The target is a type II toxin-antitoxin system VapC family toxin from Chloroflexota.

Target sequence (residues named without a prefix): MREIFADACFWIAFLNPRDAWHEVARLLYREYSSRRILTSEMVLAETLNFMSGYGAQGRLAAVNLIRGFEHTTNVKVAPQSSEQFWNAVDLYNSRPDQEWGFVDCASFQLMQAYGIREALTNDHHFTQAGFTILM

Starting antibody Fv (heavy chain H:, light chain L:, each numbered sequentially): VH: EVQLVESGGGLVQPKGSLKLSCAASGFTFSEYNMNWVRQAPGKGLEWVARIRDKDYNYVTYYADSVKDRFTISRDDSQSMLYLQMNNLKTEDTAMYYCVRSGFDYWGQGTSVTVSS VL: DIQMTQSPASLSASVGETVTITCRASGNIGENLAWFQQKQGKSPQLLVYNAEILADGVPSRFSGSGSGTQYSLKINSLQPEDFGSYYCQHYYYSPPTFGGGTKLEIK

In silico complex, binder last:
Amino acid sequence: MREIFADACFWIAFLNPRDAWHEVARLLYREYSSRRILTSEMVLAETLNFMSGYGAQGRLAAVNLIRGFEHTTNVKVAPQSSEQFWNAVDLYNSRPDQEWGFVDCASFQLMQAYGIREALTNDHHFTQAGFTILM
Amino acid sequence: EVQLVESGGGLVQPKGSLKLSCAASGFTFSEYNMNWVRQAPGKGLEWVARIRDKDYNYVTYYADSVKDRFTISRDDSQSMLYLQMNNLKTEDTAMYYCVRSGFDYWGQGTSVTVSS
Amino acid sequence: DIQMTQSPASLSASVGETVTITCRASGNIGENLAWFQQKQGKSPQLLVYNAEILADGVPSRFSGSGSGTQYSLKINSLQPEDFGSYYCQHYYYSPPTFGGGTKLEIK
């Protein structure tokens, strides 16, 4: 099973009907249902924080999605560790020439560790880091 | 090919004990949460227990009906799932299925009959 | 715990007909819903997850829908091999509970 990574912008687009990428995200989730999707607790934390401003409905939608991941066949959530945190801080610090966010740095390292080259994201930072974006 | 093969069922008296096994093959067992689901004769499906994978420290969950009597466990090195059943009751009589996370693959089941 | 109420408990239909089975959750499960088919003497088989996504190999005549607390499984152009029992299941959080089942009999 070829794995792909899912970034916060993908989950936010999936959750928010007013997002410009909403229909694309819903379609891609269905189309990639036979692939294993890797995401992370950091990505989900970023998703929850973003959705916090979308009222009770938006907050509930994010919680509902995340609770389901434990049971889905195709979505695996990588747990956060202190080692991953400090490795991401080191990458963040080592590229002052880039505008990569902290969670992006953690995601790049996770993708490299799992041998994943493709990401469900429209964030060009992934392309800059040598990955293929799928949105 | 994903395969889940249960064993260890049989006839047991009330208050007795039995240990079920499930041999997994065709997938990376250590990366999946695992479940037991049971079905009493002529009845519907009832989830029994779950054990998470090593990334979540093998945390376990139980249905209220079996809590404190049943223990789910796994051996990732042998790709085995277990269910230790103690203090058995007649209402535990069922076909017991080994099921991986996503509920997309089920074993053929092993039959447990609790009868005096 | 979230309870799943499934209806009807039994259903008879002819080959070629369209049938709909419904499932109501006692609380919002946010599309964390699956449908299973169980043929007599066999293990259950996953048909649908995430309320609407067909599992691999499931014919397109099956479709799932719903949100919140109300969900449906629709079988278009019923075939003889569709005979059996159908169960919904939520997997929002523990315990994941099943509906009581629908026995589909072919006339």

None of these binders has been made or assayed; all structures and binding outcomes are predictions.

## Step 1: H:R50H, L:N28V, L:Y91N

In the starting design, H:R50 forms a salt bridge with E70, L:N28 hydrogen-bonds to N64, and L:Y91 rests against G68 and H71. With all three mutated, predicted affinity is far lower, and the start remains the working design. The variant has no reliable docked arrangement. Losing a charge pair, a hydrogen bond and an aromatic contact together is a plausible cause.

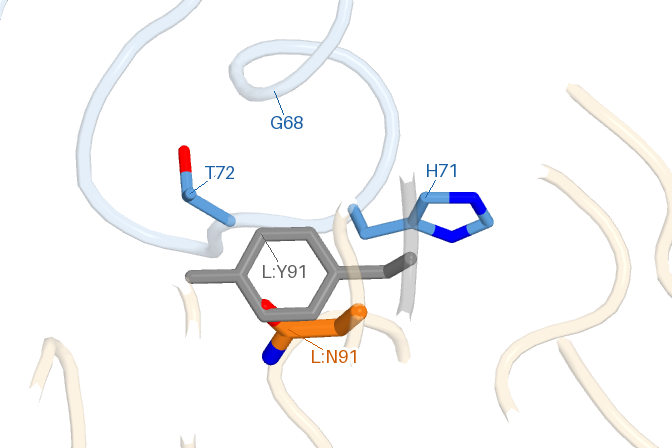
L:Y91N beside G68, H71 and T72, with the old side chain in gray, the new one in orange and target residues in blue. Here and below, any dashes link polar atoms that lie close in one sampled model; the text follows the consensus of the predictions, so the two can differ.

## Step 2: H:Y32W, H:S101I, L:G30L

Three marginal contacts get larger side chains: H:Y32 grazes R36, H:S101 brushes E70, H71 and T73, and L:G30 just reaches N64. The variant comes out far behind in the prediction and is dropped. Its placement on the target is uncertain. One or more of these sites may lack room for added hydrophobic bulk.

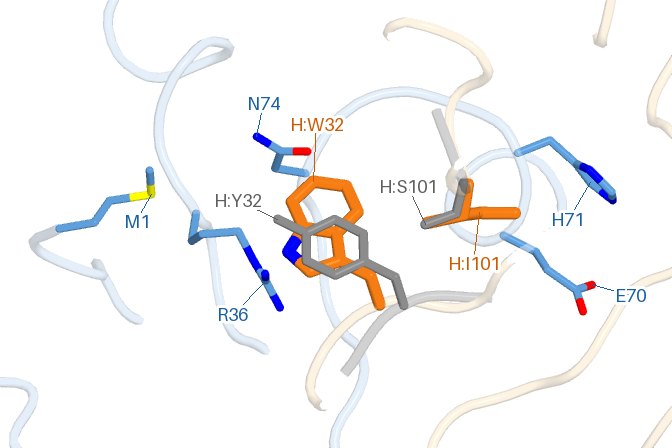
H:S101I and H:Y32W with R36, E70, H71 and N74.

## Step 3: H:D53Y, H:Y56F, L:I53Y

H:D53 pairs with K76, and L:I53 lies against Y29. H:Y56 hydrogen-bonds to E41 and the V77 backbone while leaning on P79. Predicted affinity is much lower, so none of the mutations is kept. No dependable complex emerges. The removal of a carboxylate and a hydroxyl from CDR-H2 could explain this, though the light-chain change may contribute.

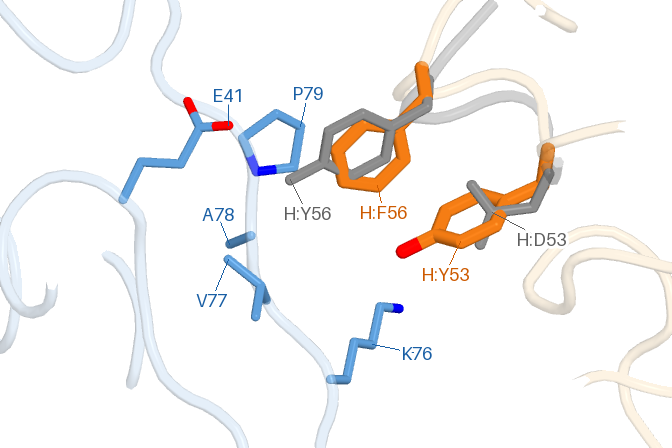
H:Y56F and H:D53Y near E41, K76, V77 and P79.

## Step 4: H:R52S, L:N32L, L:Y93F

H:R52 lies along E70 and forms a salt bridge with it, L:N32 hydrogen-bonds to the N64 backbone, and L:Y93 skims R67. The prediction puts this set far behind the working design. The binding mode is unresolved, but serine cannot replace arginine's charge, and a leucine side chain cannot hydrogen-bond. Either loss may matter.

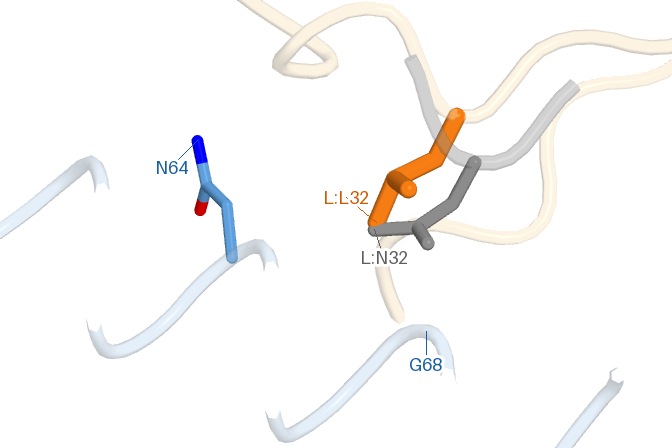
L:N32L next to N64 and G68.

## Step 5: H:D55V, L:D56L, L:Y91D

H:D55 pairs with K76 and touches P79, L:D56 lightly meets S34, and L:Y91 covers G68 and H71. The result is a far lower predicted affinity, and the set is discarded. There is no trustworthy geometry to inspect. Possible costs include the lost charge pair and a carboxylate placed where a ring covered the target helix.

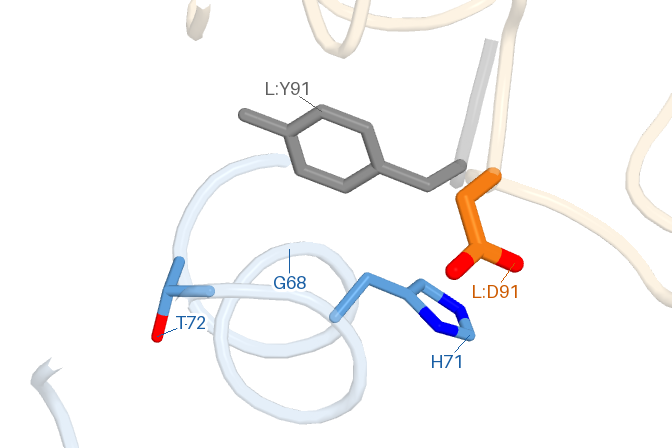
L:Y91D facing G68, H71 and T72.

## Step 6: H:Y56N

This single mutation replaces the tyrosine that reaches E41, the V77 backbone and P79. It comes out far behind in the prediction, and tyrosine stays. One substitution is enough to leave the complex poorly defined. Asparagine can hydrogen-bond, but probably lacks the reach and broad surface of a ring.

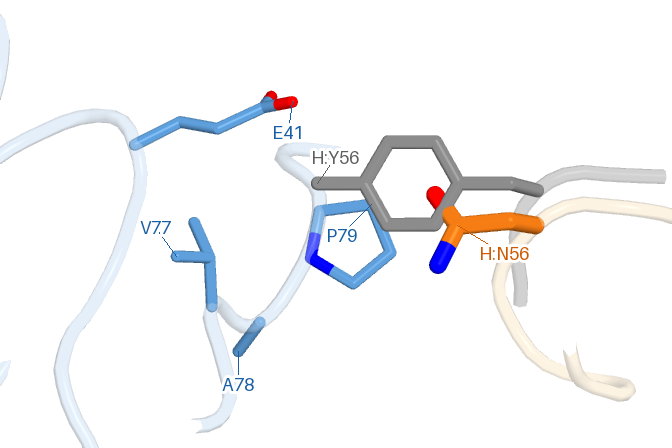
H:Y56N with E41, V77, A78 and P79.

## Step 7: H:D55G, H:G102R

H:D55 contacts K76 and P79, while H:G102 shares a backbone-to-backbone hydrogen bond with H71. Predicted affinity is far lower for the pair, which is set aside. The Fv finds no convincing placement. With the two backbones so close, an arginine at H:102 may not fit, although its effect cannot be separated from the loss of H:D55.

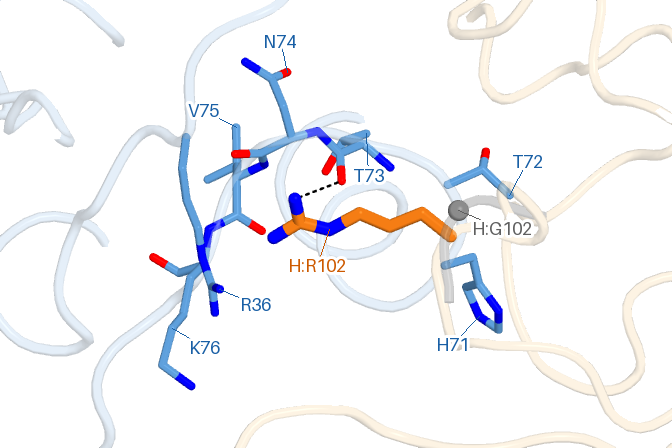
H:G102R near R36 and the stretch from H71 to K76.

## Step 8: H:Y56W, H:D104H, L:E52Y

H:Y56 bonds to E41 and V77 and touches P79, H:D104 sits against T73, and L:E52 grazes R26 and R30. This combination falls far behind in the prediction and is not kept.

The modelled contacts do not explain the drop. H:W56 lies against E41, V77 and P79 and keeps the V77 backbone bond, though not the bond to E41. H:H104 hydrogen-bonds to T73, and L:Y52 to R26. Removing two negative charges, one beside two arginines, is a possible cost.

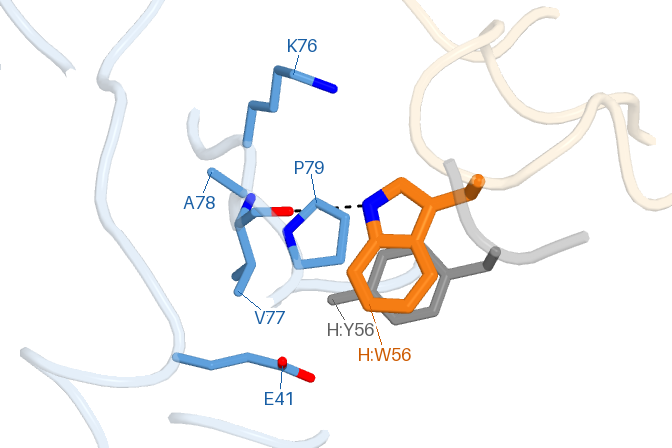
H:Y56W among E41, K76, V77 and P79.

## Step 9: L:E31D, L:Y49H, L:P95S

Neither L:E31 nor L:P95 has a steady target contact, and the framework residue L:Y49 hydrogen-bonds to the S33 backbone. Predicted affinity is higher, and all three mutations enter the working design.

L:D31 forms a salt bridge with R26, L:H49 only brushes S33, and L:S95 still has no steady contact. Nearby, L:Y93 now leans on R67 and makes a backbone hydrogen bond to H71, and L:P96 meets H71. The new charge pair may help, and removing a proline may let CDR-L3 settle against the helix, but no single mutation can be credited.

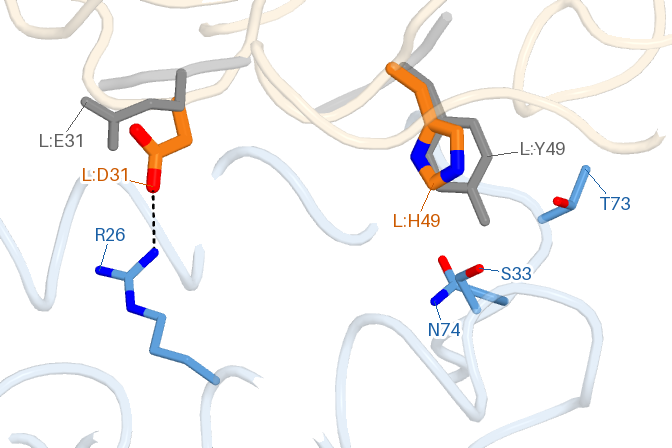
L:Y49H and L:E31D with R26, S33, T73 and N74.

## Step 10: H:Y56W, L:Y93Q

H:Y56 still contacts E41, V77 and P79, and L:Y93 engages R67 and H71. Predicted affinity is essentially unchanged, so the working design keeps both tyrosines. H:W56 covers the same three residues and retains the V77 backbone bond. L:Q93 loses the R67 contact but preserves the backbone bond to H71. A large ring with a hydrogen-bond donor appears acceptable at H:56, unless the two mutations offset each other.

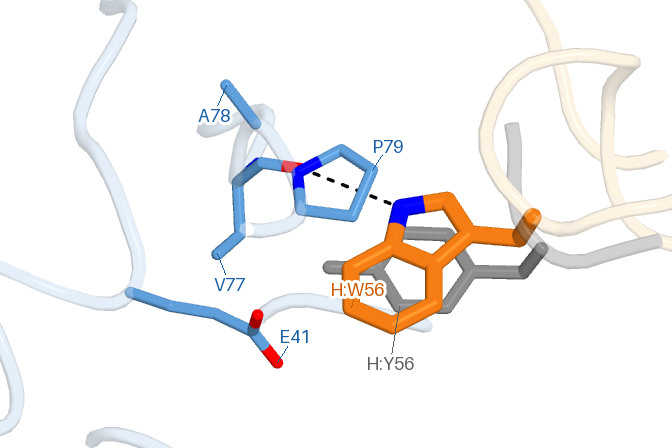
H:Y56W beside E41, V77, A78 and P79.

## Step 11: L:G30L, L:P96S

L:G30 lies at the edge of N64, and L:P96 rests on H71. In the prediction the pair comes out far behind, and neither is retained. No clear binding mode remains. L:G30L also features in step 2, which suggests crowding there, but it is never tried alone, and the loss of the proline could matter as much.

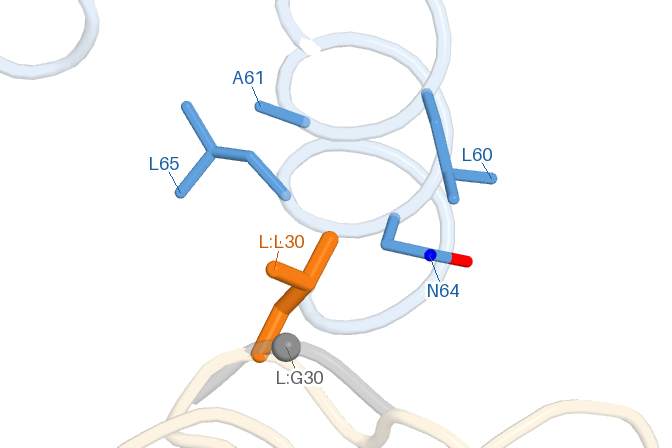
L:G30L near L60, A61, N64 and L65.

## Step 12: H:D53G, H:G102L, H:D104N

H:D53 makes a salt bridge with K76, H:G102 bonds to the H71 backbone, and H:D104 now only skims T73. Much lower predicted affinity leaves the working design as it is. The complex cannot be placed reliably. As in step 7, a bulky residue replaces the glycine while K76 loses an acidic partner, so the same two explanations remain open.

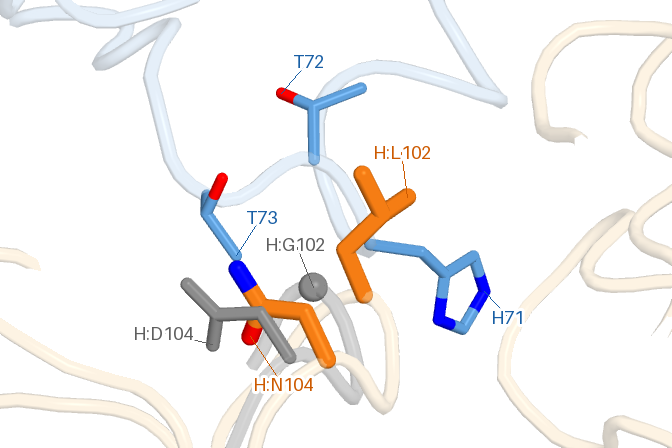
H:G102L and H:D104N alongside H71, T72 and T73.

## Step 13: H:D55W, L:D31E

H:D55 pairs with K76 and touches P79. L:D31, paired with R26, returns to its starting glutamate. The variant comes out ahead in the prediction and becomes the working design.

H:W55 spreads across L38, K76, V77, A78, P79 and Y114, and hydrogen-bonds to Y114. L:E31 keeps the R26 salt bridge, so either acid can make it. Elsewhere, H:R50 loses a hydrogen bond to H71. Covering a largely nonpolar patch with the indole is a likely source of the gain, although the two mutations are not separated.

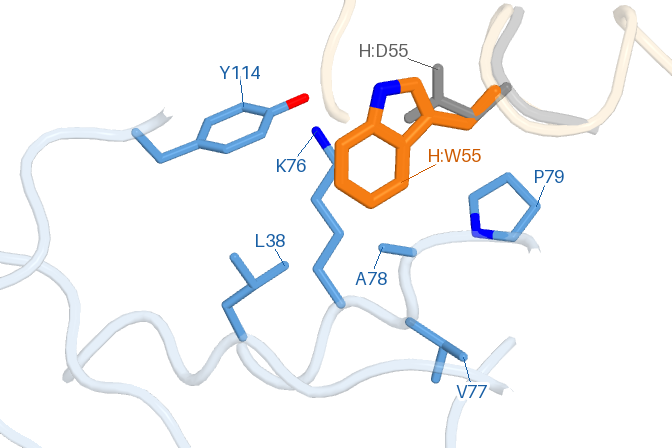
H:D55W with L38, K76, V77, A78, P79 and Y114.

## Step 14: H:W55N, L:N28S, L:Y92H

H:W55 covers the patch around L38 and Y114. L:N28 touches L60 and bonds to N64, and L:Y92 both lies against and hydrogen-bonds to N64 and R67. Predicted affinity is far lower, and the set is dropped.

H:N55 reaches only P79, L:S28 hardly meets L60 or N64, and L:H92 holds N64 but loses R67. H:Y56 also slips off P79. The shrunken contact surface probably outweighs any relief from H:E31 no longer sitting near the like-charged E3.

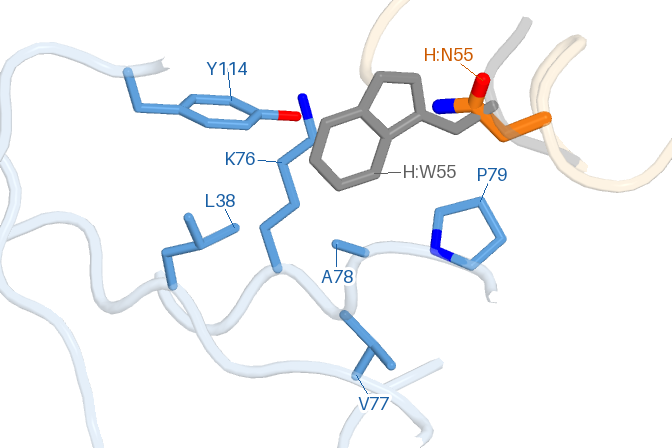
H:W55N facing L38, K76, P79 and Y114.

## Step 15: H:S101N

H:S101 makes only glancing contact with E70 through T73. The mutant comes out level in the prediction, and serine stays. H:N101 adds a hydrogen bond to the T72 backbone, which may only repay the cost of taking the amide out of water.

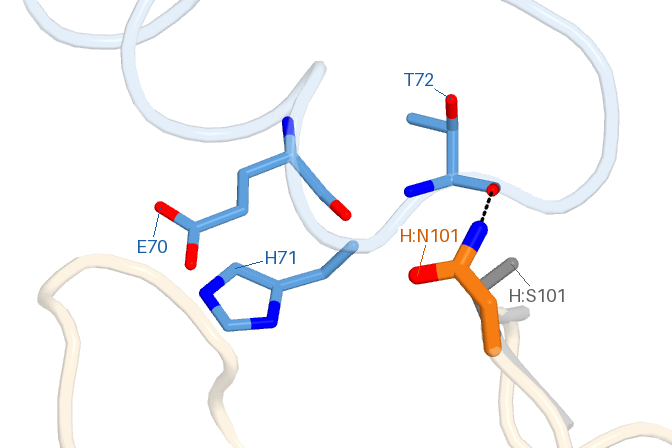
H:S101N next to E70, H71 and T72.

## Step 16: L:Y92V

L:Y92 rests against N64 and R67 and hydrogen-bonds to both. With valine, predicted affinity is higher, and the mutation joins the working design. L:V92 touches both residues without either hydrogen bond, so the contacts alone do not explain the gain. A compact, branched side chain may fit the helix more easily or steady CDR-L3.

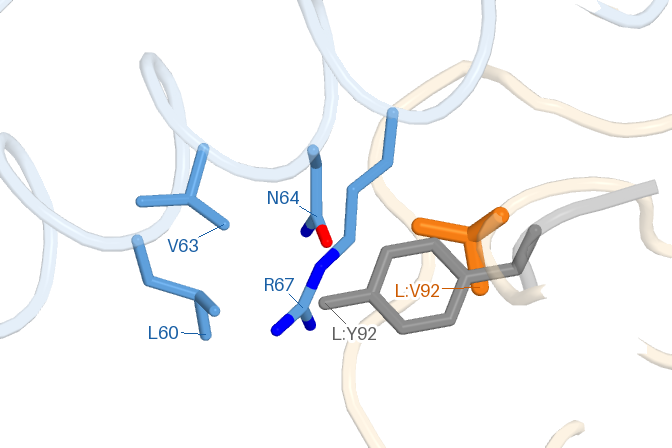
L:Y92V near L60, V63, N64 and R67.

## Step 17: H:Y56F, L:E31S, L:Y91S

H:Y56 bonds to the V77 backbone, L:E31 pairs with R26, and L:Y91 leans on H71. The prediction places this variant far behind, and it is discarded. Its docking is undetermined. The mutations remove a donor, a charge and a ring from separate parts of the interface, and each may contribute.

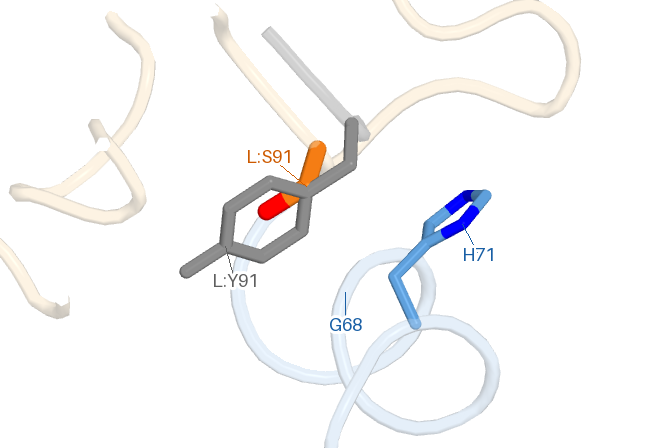
L:Y91S beside G68 and H71.

## What the predictions favor

The best design is the one from step 16, with far higher predicted affinity than the start. It carries H:D55W, L:Y49H, L:Y92V and L:P95S.

Final sequence: VH: EVQLVESGGGLVQPKGSLKLSCAASGFTFSEYNMNWVRQAPGKGLEWVARIRDKWYNYVTYYADSVKDRFTISRDDSQSMLYLQMNNLKTEDTAMYYCVRSGFDYWGQGTSVTVSS VL: DIQMTQSPASLSASVGETVTITCRASGNIGENLAWFQQKQGKSPQLLVHNAEILADGVPSRFSGSGSGTQYSLKINSLQPEDFGSYYCQHYVYSSPTFGGGTKLEIK

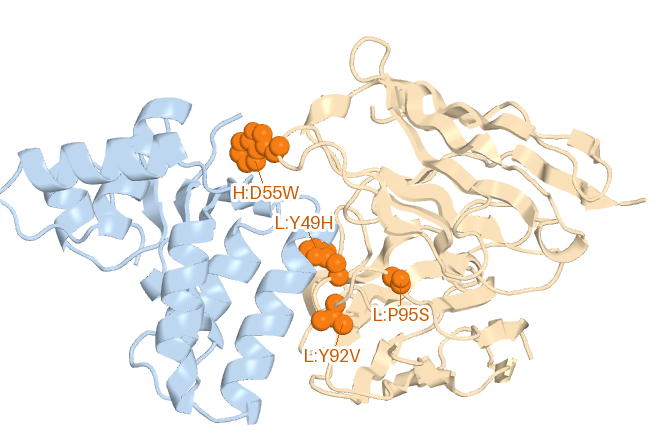
The final complex, with the target in pale blue, the binder in pale orange and side chains that differ from the start as orange spheres.

At the target strand around V77, the predictions favor two large aromatics: tryptophan at H:55 to cover L38, P79 and Y114, and a ring with a hydrogen-bond donor at H:56. Along the helix from N64 to H71, they favor compact valine over tyrosine at L:92. The best design also keeps asparagines at L:28 and L:32 for N64, L:Y93 on R67, and L:Y91, L:P96 and the H:G102 backbone against H71.

Complementary charges surround these patches. H:R50 and H:R52 meet E70, H:D53 meets K76, and H:E31, L:E31 and L:E52 meet R36, R26 and R30, respectively.

The clearest change to avoid is shrinking H:56 to asparagine. The predictions also disfavor variants that remove the charge partners of E70 or the acid at H:53, replace the L:Y91 ring with a small polar residue, or add bulk at H:G102 or L:G30, though that evidence comes only from combined mutations. An extra hydrogen bond does not by itself ensure higher predicted affinity.